# Minibinder variants against thiamine diphosphokinase from Pseudoprevotella muciniphila

Target sequence: MVKITIIANGDFPTHPAPLSAIAEADYIACCDGAANACKAHGIVPDVIVGDADSISPALRQEWADKFVRIEDQDENDLTKTFNFVLQRFRNEQELHFYIVGATGKREDHTIANVALLMDYYDLLENQKLQATIIMMTDHGQFIPHSGKTVIASYKGQQVSIFAHDARNLKSTGLKWPIYDFKKYWQGTLNEALSDHFGIQAEGNYLVFLNY

Starting minibinder: DKNILAKFMILLLEALGDKDAEGFKKNYDELVEYIESIKDPEEKKEAKDFLEKFARNYKDAIKELLQ

Folding the sequences together gives this model.
Amino acid sequence: MVKITIIANGDFPTHPAPLSAIAEADYIACCDGAANACKAHGIVPDVIVGDADSISPALRQEWADKFVRIEDQDENDLTKTFNFVLQRFRNEQELHFYIVGATGKREDHTIANVALLMDYYDLLENQKLQATIIMMTDHGQFIPHSGKTVIASYKGQQVSIFAHDARNLKSTGLKWPIYDFKKYWQGTLNEALSDHFGIQAEGNYLVFLNY
Amino acid sequence: DKNILAKFMILLLEALGDKDAEGFKKNYDELVEYIESIKDPEEKKEAKDFLEKFARNYKDAIKELLQ
Repeated sequence: MVKITIIANGDFPTHPAPLSAIAEADYIACCDGAANACKAHGIVPDVIVGDADSISPALRQEWADKFVRIEDQDENDLTKTFNFVLQRFRNEQELHFYIVGATGKREDHTIANVALLMDYYDLLENQKLQATIIMMTDHGQFIPHSGKTVIASYKGQQVSIFAHDARNLKSTGLKWPIYDFKKYWQGTLNEALSDHFGIQAEGNYLVFLNY
Repeated sequence: DKNILAKFMILLLEALGDKDAEGFKKNYDELVEYIESIKDPEEKKEAKDFLEKFARNYKDAIKELLQ
């Protein structure tokens, strides 16, 4: 089992949960725009992925041996970084990906990064890899799911559900019934009634669990 | 026990964020003592690996705090 933490270009995490994902990582990949923040917080990445335009000159010199330049100008830094680590570790028996520092700055970048999380989940499923992927914020975690799942929780935990491409959504153990949401906001503001809840669907959906 | 390791991790990360060198050192020493007390060899190895990863990944933060 290999734990891979990706540190993206948003706000550097302060909550213990994303910080623990960094602490427990077997491999830390940093988007190049996050390298200055990693240095400022005393985090030592294994690799820095990007086109070098976002890294301070001093840090570029200090960490020159960690830098991997990817010249594909059509891909964003998060996707370049994810594809690099996936290529490096795809032959491992079991992979656990954690994306941290992907939110908290520009809101349009946050929306894009959350959408990309589902693209990466779809990719991992299509390649039939034994893998998980979670995006952790300072407020909660975004967890992709498919089909029928039982999700660990606690009574009163705030839960939001986003349909993505899923149909025939049904739940157990949530305060409000779920349905085939047509608008971004409709699945928000739900609440777990016990230490777990269930979701059943056809396809892939996204769950946000507040801390 | 994974819950105990998680609690120590939170205490260590909070001490790093608070720049609390004394609290960090105390909690780090207590974690080492806890790990050495583990009887099951496989559980002990997992706990040692946990500590080694934390110390490696936060190496520069720990150095700066304890200087």

All structures and binding effects here were computed rather than measured.

## L to K at position 13, K to R at 53, F to W at 54, R to L at 56

These changes were predicted to weaken binding greatly, and no reliable complex emerged. Binder L13 had rested against target L19 and S20, where a charged lysine may have fitted poorly. Leucine also could not replace the side-chain hydrogen bonds from binder R56 to the backbone of target A25 and D26.

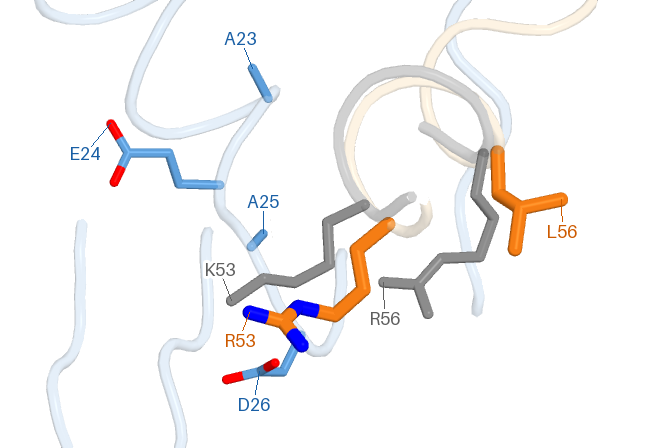
K to R at 53 and R to L at 56, overlaid on the earlier pose near target A23–D26 (old side chains gray, new orange, target blue). Only one of the repeated predictions is pictured each time, with dashes for its possible hydrogen bonds; the text follows the consensus of the predictions, so the two can differ.

## E to R at position 46, N to R at 57, D to V at 60

Predicted binding trailed far behind that of the incumbent, still the starting design, and the pose was uncertain. Binder N57 had hydrogen-bonded to the backbone of target I22, A23 and A25, an arrangement probably suited to a short amide rather than a long arginine.

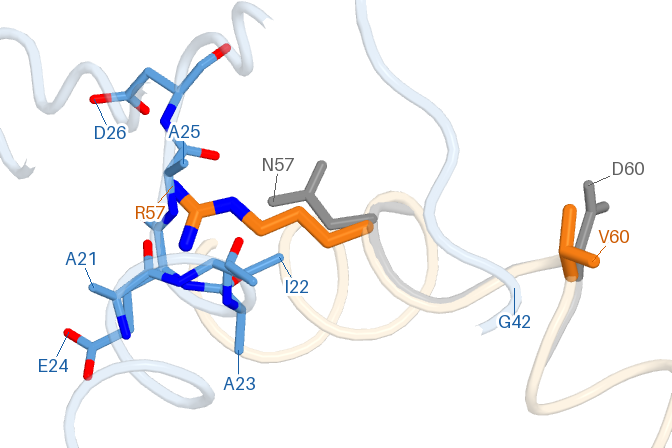
N to R at 57 and D to V at 60, overlaid on the earlier pose near target A21–D26 and G42.

## I to T at position 10, L to F at 13, E to R at 64

This variant was expected to bind more strongly and became the incumbent. On the binder's first helix, T10 still touched target P16, while the broader F13 ring added P16 to leucine's contacts with target L19 and S20. Binder R64, unlike the glutamate before it, hydrogen-bonded to the backbone of target K39 and A40, despite K39's positive charge. These gains may have outweighed a few losses elsewhere.

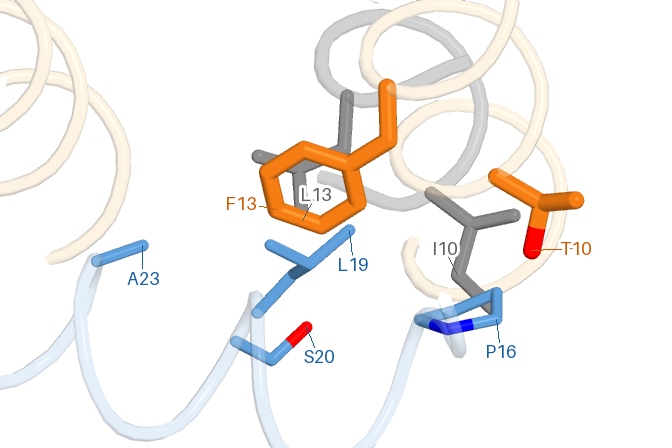
L to F at 13 and I to T at 10, with target P16, L19, S20 and A23.

## T to G at position 10, F to I at 50, F to I at 54

These changes probably left the binder holding the target much less tightly. The three smaller residues only grazed target P16, E24 and A23, respectively, and the backbone hydrogen bond from binder 54 to target A23 disappeared. New contacts from the first helix apparently did not compensate.

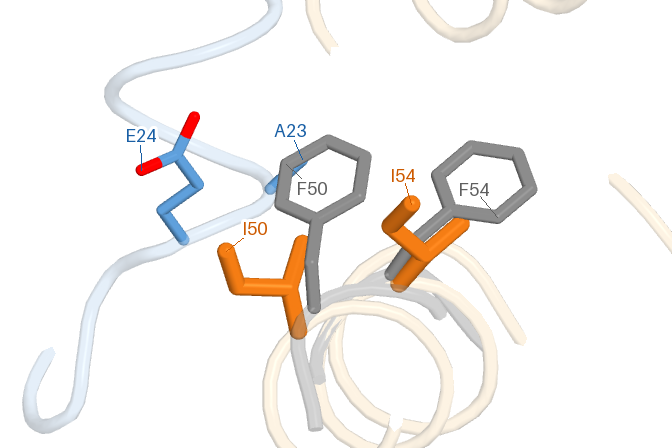
F to I at 50 and 54, with target A23 and E24.

## N to E at position 3, T to I at 10, F to I at 50, Y to F at 58

Modelled binding was stronger, and this variant became the incumbent. Binder F58 lost tyrosine's hydrogen bond to target L19 but stayed against target I22, A23 and I43, a nonpolar patch suited to a plain ring. Binder F13 gained contact with target A23, and R56 a hydrogen bond to target D26. Binder I50 touched target E24, and its presence here suggested it had not alone caused the previous setback.

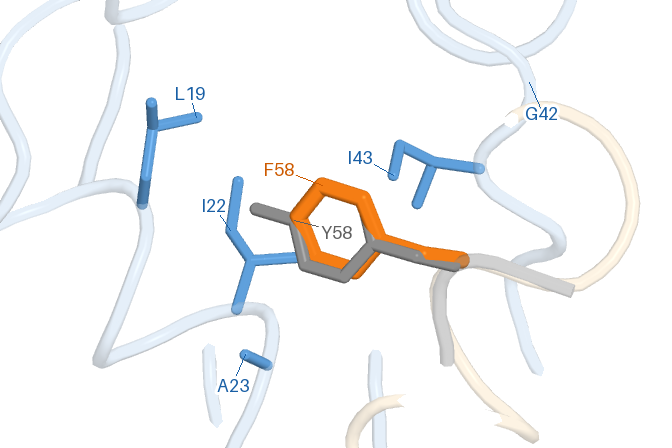
Y to F at 58, with target L19, I22, A23, G42 and I43.

## I to V at position 10, K to E at 53, F to V at 58, R to Q at 64

The predicted binding outlook was strongly negative, with no dependable pose. Binder K53 had formed a salt bridge with target D26, which glutamate would likely repel. Valine was probably too small to cover the patch beneath binder F58.

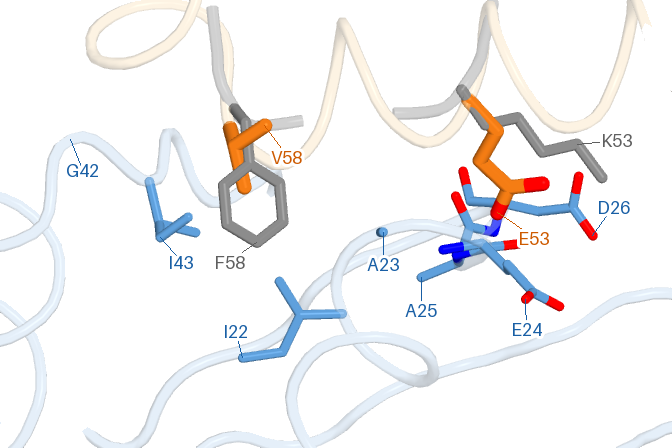
F to V at 58 and K to E at 53, overlaid on the earlier pose near target I22–D26, G42 and I43.

## D to N at position 1, Y to F at 34, D to G at 60

These changes were predicted to weaken binding sharply. Binder G60 traded aspartate's packing against target G42 and V44 for a backbone hydrogen bond to G42. Binder I10 lost target P16 and F13 lost target A23, although positions 1 and 34 made no lasting target contact. The contacts did not clearly explain so large a drop.

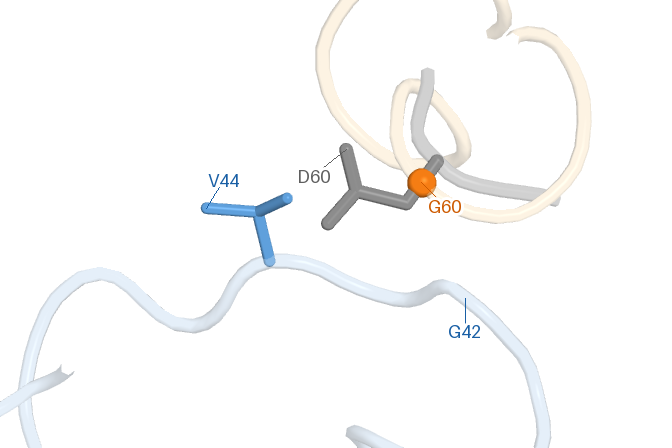
D to G at 60, with target G42 and V44.

## F to V at position 13, I to A at 50, R to L at 56, F to A at 58

Predicted binding fell far short of the incumbent's, and the model could not place the binder reliably. Removing both rings probably stripped much of the cover from target P16, L19, I22 and I43.

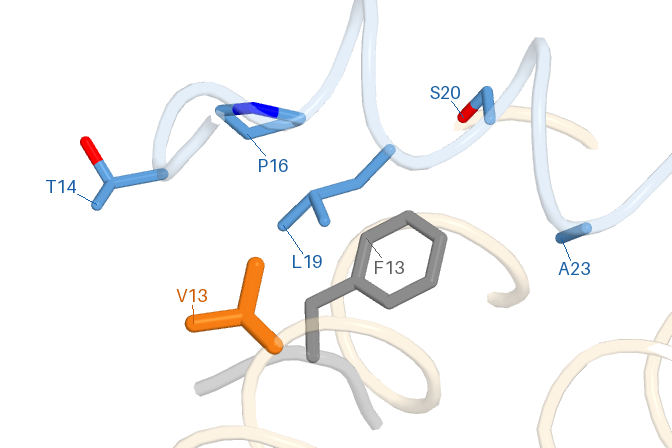
F to V at 13, overlaid on the earlier pose near target P16, L19, S20 and A23.

## I to T at position 10, E to A at 33, N to R at 57

Much weaker binding was expected here. Binder R57 gained a salt bridge to target D46 and hydrogen bonds to target D26 and V44, but lost asparagine's bonds to target I22, A23 and A25. Binder F54 and R56 lost their hydrogen bonds too. The new charge pair seemed a poor exchange for that network.

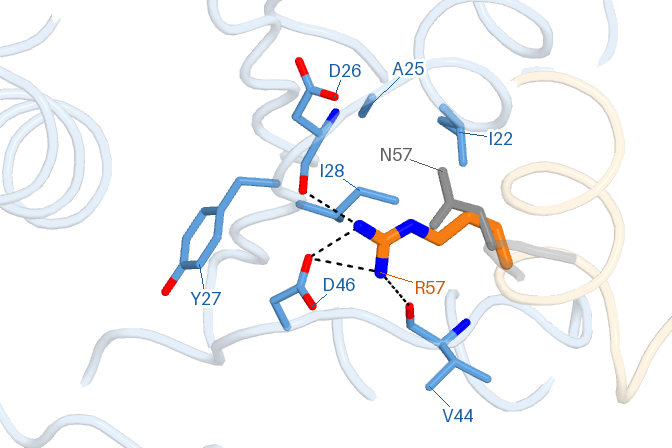
N to R at 57, with target I22, A25, D26, I28, V44 and D46.

## K to G at position 19, A to G at 47, D to G at 60

These changes probably left binding about as tight, and the incumbent stayed. Binder positions 19 and 47 had no lasting target contact, and G60 again bonded to the backbone of target G42. That glycine alone was therefore unlikely to explain the earlier drop.

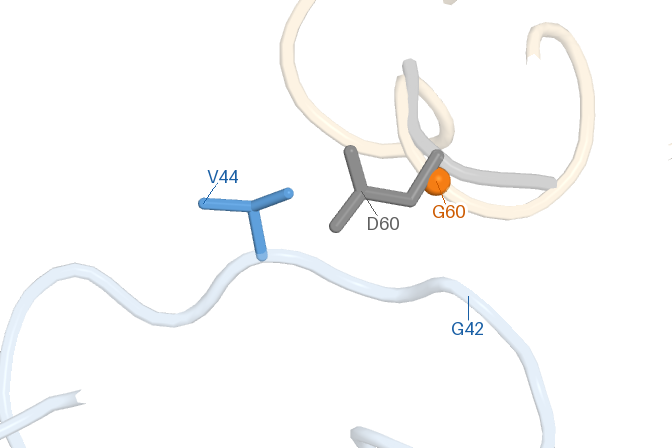
D to G at 60, with target G42 and V44.

## I to F at position 50, F to L at 54, K to I at 59, D to L at 60

Modelled binding was much weaker than in the incumbent. Binder F50 and L60 kept their predecessors' contacts, and I59 only brushed the target. However, binder L54 lost the backbone hydrogen bond to target A23, and F13 lost target P16, S20 and A23, suggesting a shift in how the binder sat.

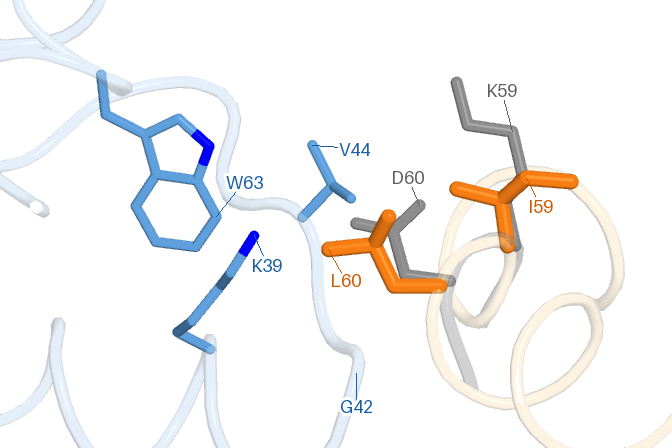
D to L at 60 and K to I at 59, with target K39, G42, V44 and W63.

## K to Y at position 53, N to W at 57, D to P at 60

The predicted outlook was decidedly negative, and no trustworthy complex formed. Tyrosine could not keep the salt bridge to target D26, tryptophan was probably too bulky for asparagine's site, and proline may have distorted the binder's third helix.

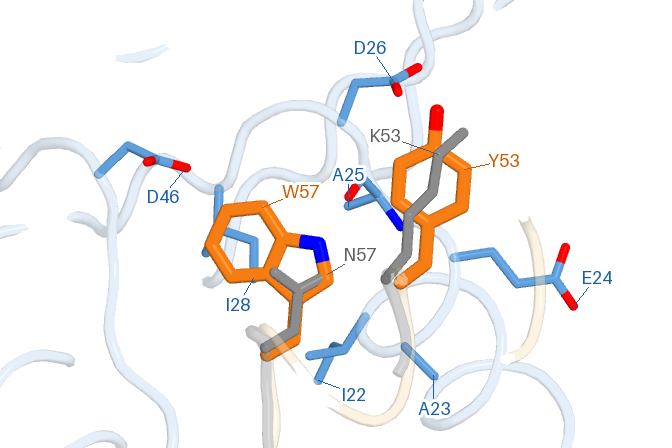
N to W at 57 and K to Y at 53, overlaid on the earlier pose near target I22–D26, I28 and D46.

## I to G at position 50, R to E at 56, A to M at 61

These changes were predicted to weaken binding greatly, leaving the pose unresolved. Binder A61 had lain against target G42, probably with little room for methionine. Glutamate could not donate binder R56's hydrogen bonds and would bring negative charge near target D26.

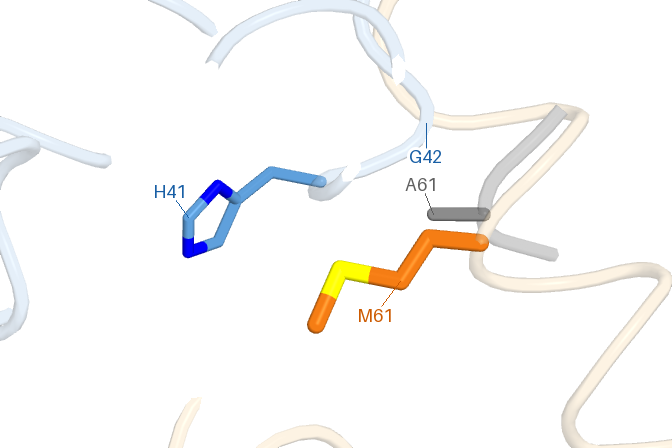
A to M at 61, with target H41 and G42.

## F to Y at position 8, A to G at 47, D to G at 60, R to N at 64

Predicted binding resembled that of the incumbent, which was retained. Binder Y8 and G47 made no lasting target contact, and G60 again bonded to target G42. Binder N64 gave up arginine's hydrogen bonds but also its like-charge encounter with target K39, so those effects may have cancelled.

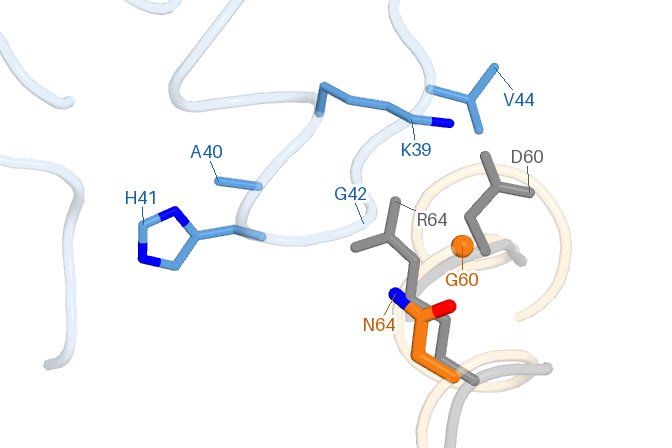
D to G at 60 and R to N at 64, with target K39–G42 and V44.

## F to V at position 13, N to D at 57, A to I at 61

This variant was expected to bind far more weakly and had no reliable pose. Aspartate matches asparagine's size but cannot donate hydrogen bonds to the target's backbone carbonyls. Losing the binder's F13 ring and crowding target G42 may also have contributed.

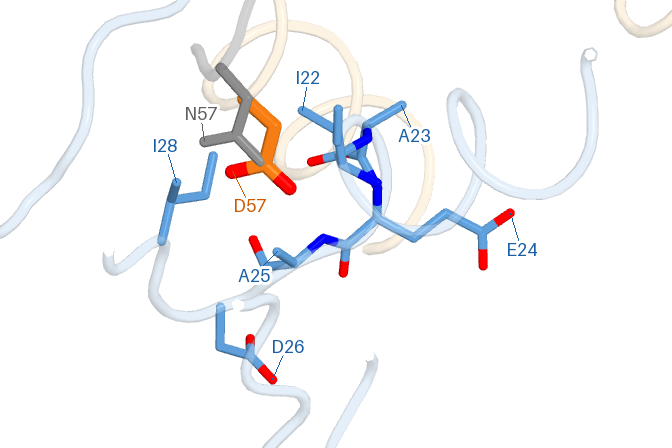
N to D at 57, overlaid on the earlier pose near target I22–D26 and I28.

## K to R at position 53, F to Y at 54, D to E at 60, R to Y at 64

These changes probably left the binder much less tightly bound, with its placement uncertain. Three were conservative, and the old contacts offered no clear explanation. One possibility was that a hydroxyl on binder 54 fitted poorly beside target A23.

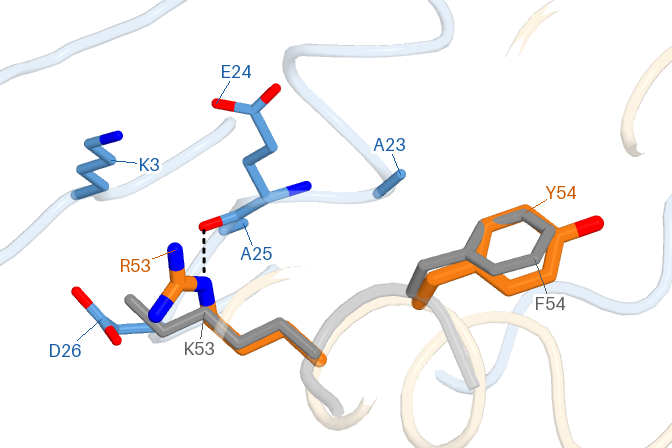
K to R at 53 and F to Y at 54, with target K3 and A23–D26.

## What the target wants from a binder

The best design was the fifth variant, which had a confidently modelled interface and was predicted to bind better than the start. It carried E3, F13, I50, F58 and R64, with position 10 restored to isoleucine.

Final minibinder: DKEILAKFMILLFEALGDKDAEGFKKNYDELVEYIESIKDPEEKKEAKDILEKFARNFKDAIKRLLQ

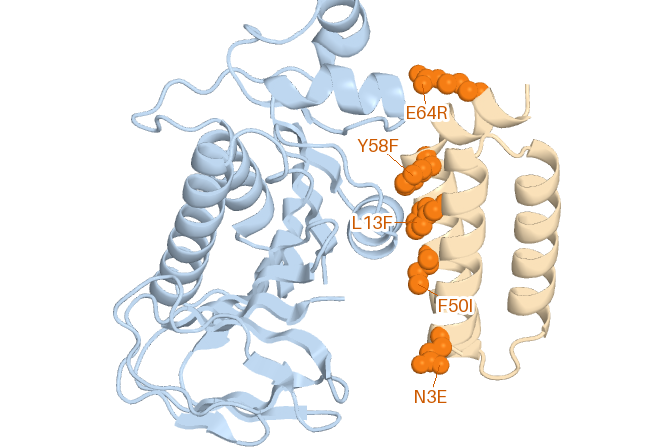
The final complex, with the target pale blue, the binder pale orange and side chains differing from the start as orange spheres.

Because changes always came in groups, preferences at single positions remain inferences. The predictions favored phenylalanine at binder positions 13, 54 and 58, covering the target's helix from P16 to A23 and nearby I43. At the end of that helix, they favored hydrogen-bond donors facing the target's backbone, namely the binder's compact N57 and its R56. Binder K53 suited target D26, and a small A61 suited target G42.

Binder positions 10, 50, 60 and 64 tolerated some alternatives. The predictions argued against shrinking the binder's interface rings, replacing N57, enlarging A61 or placing acidic side chains near target D26.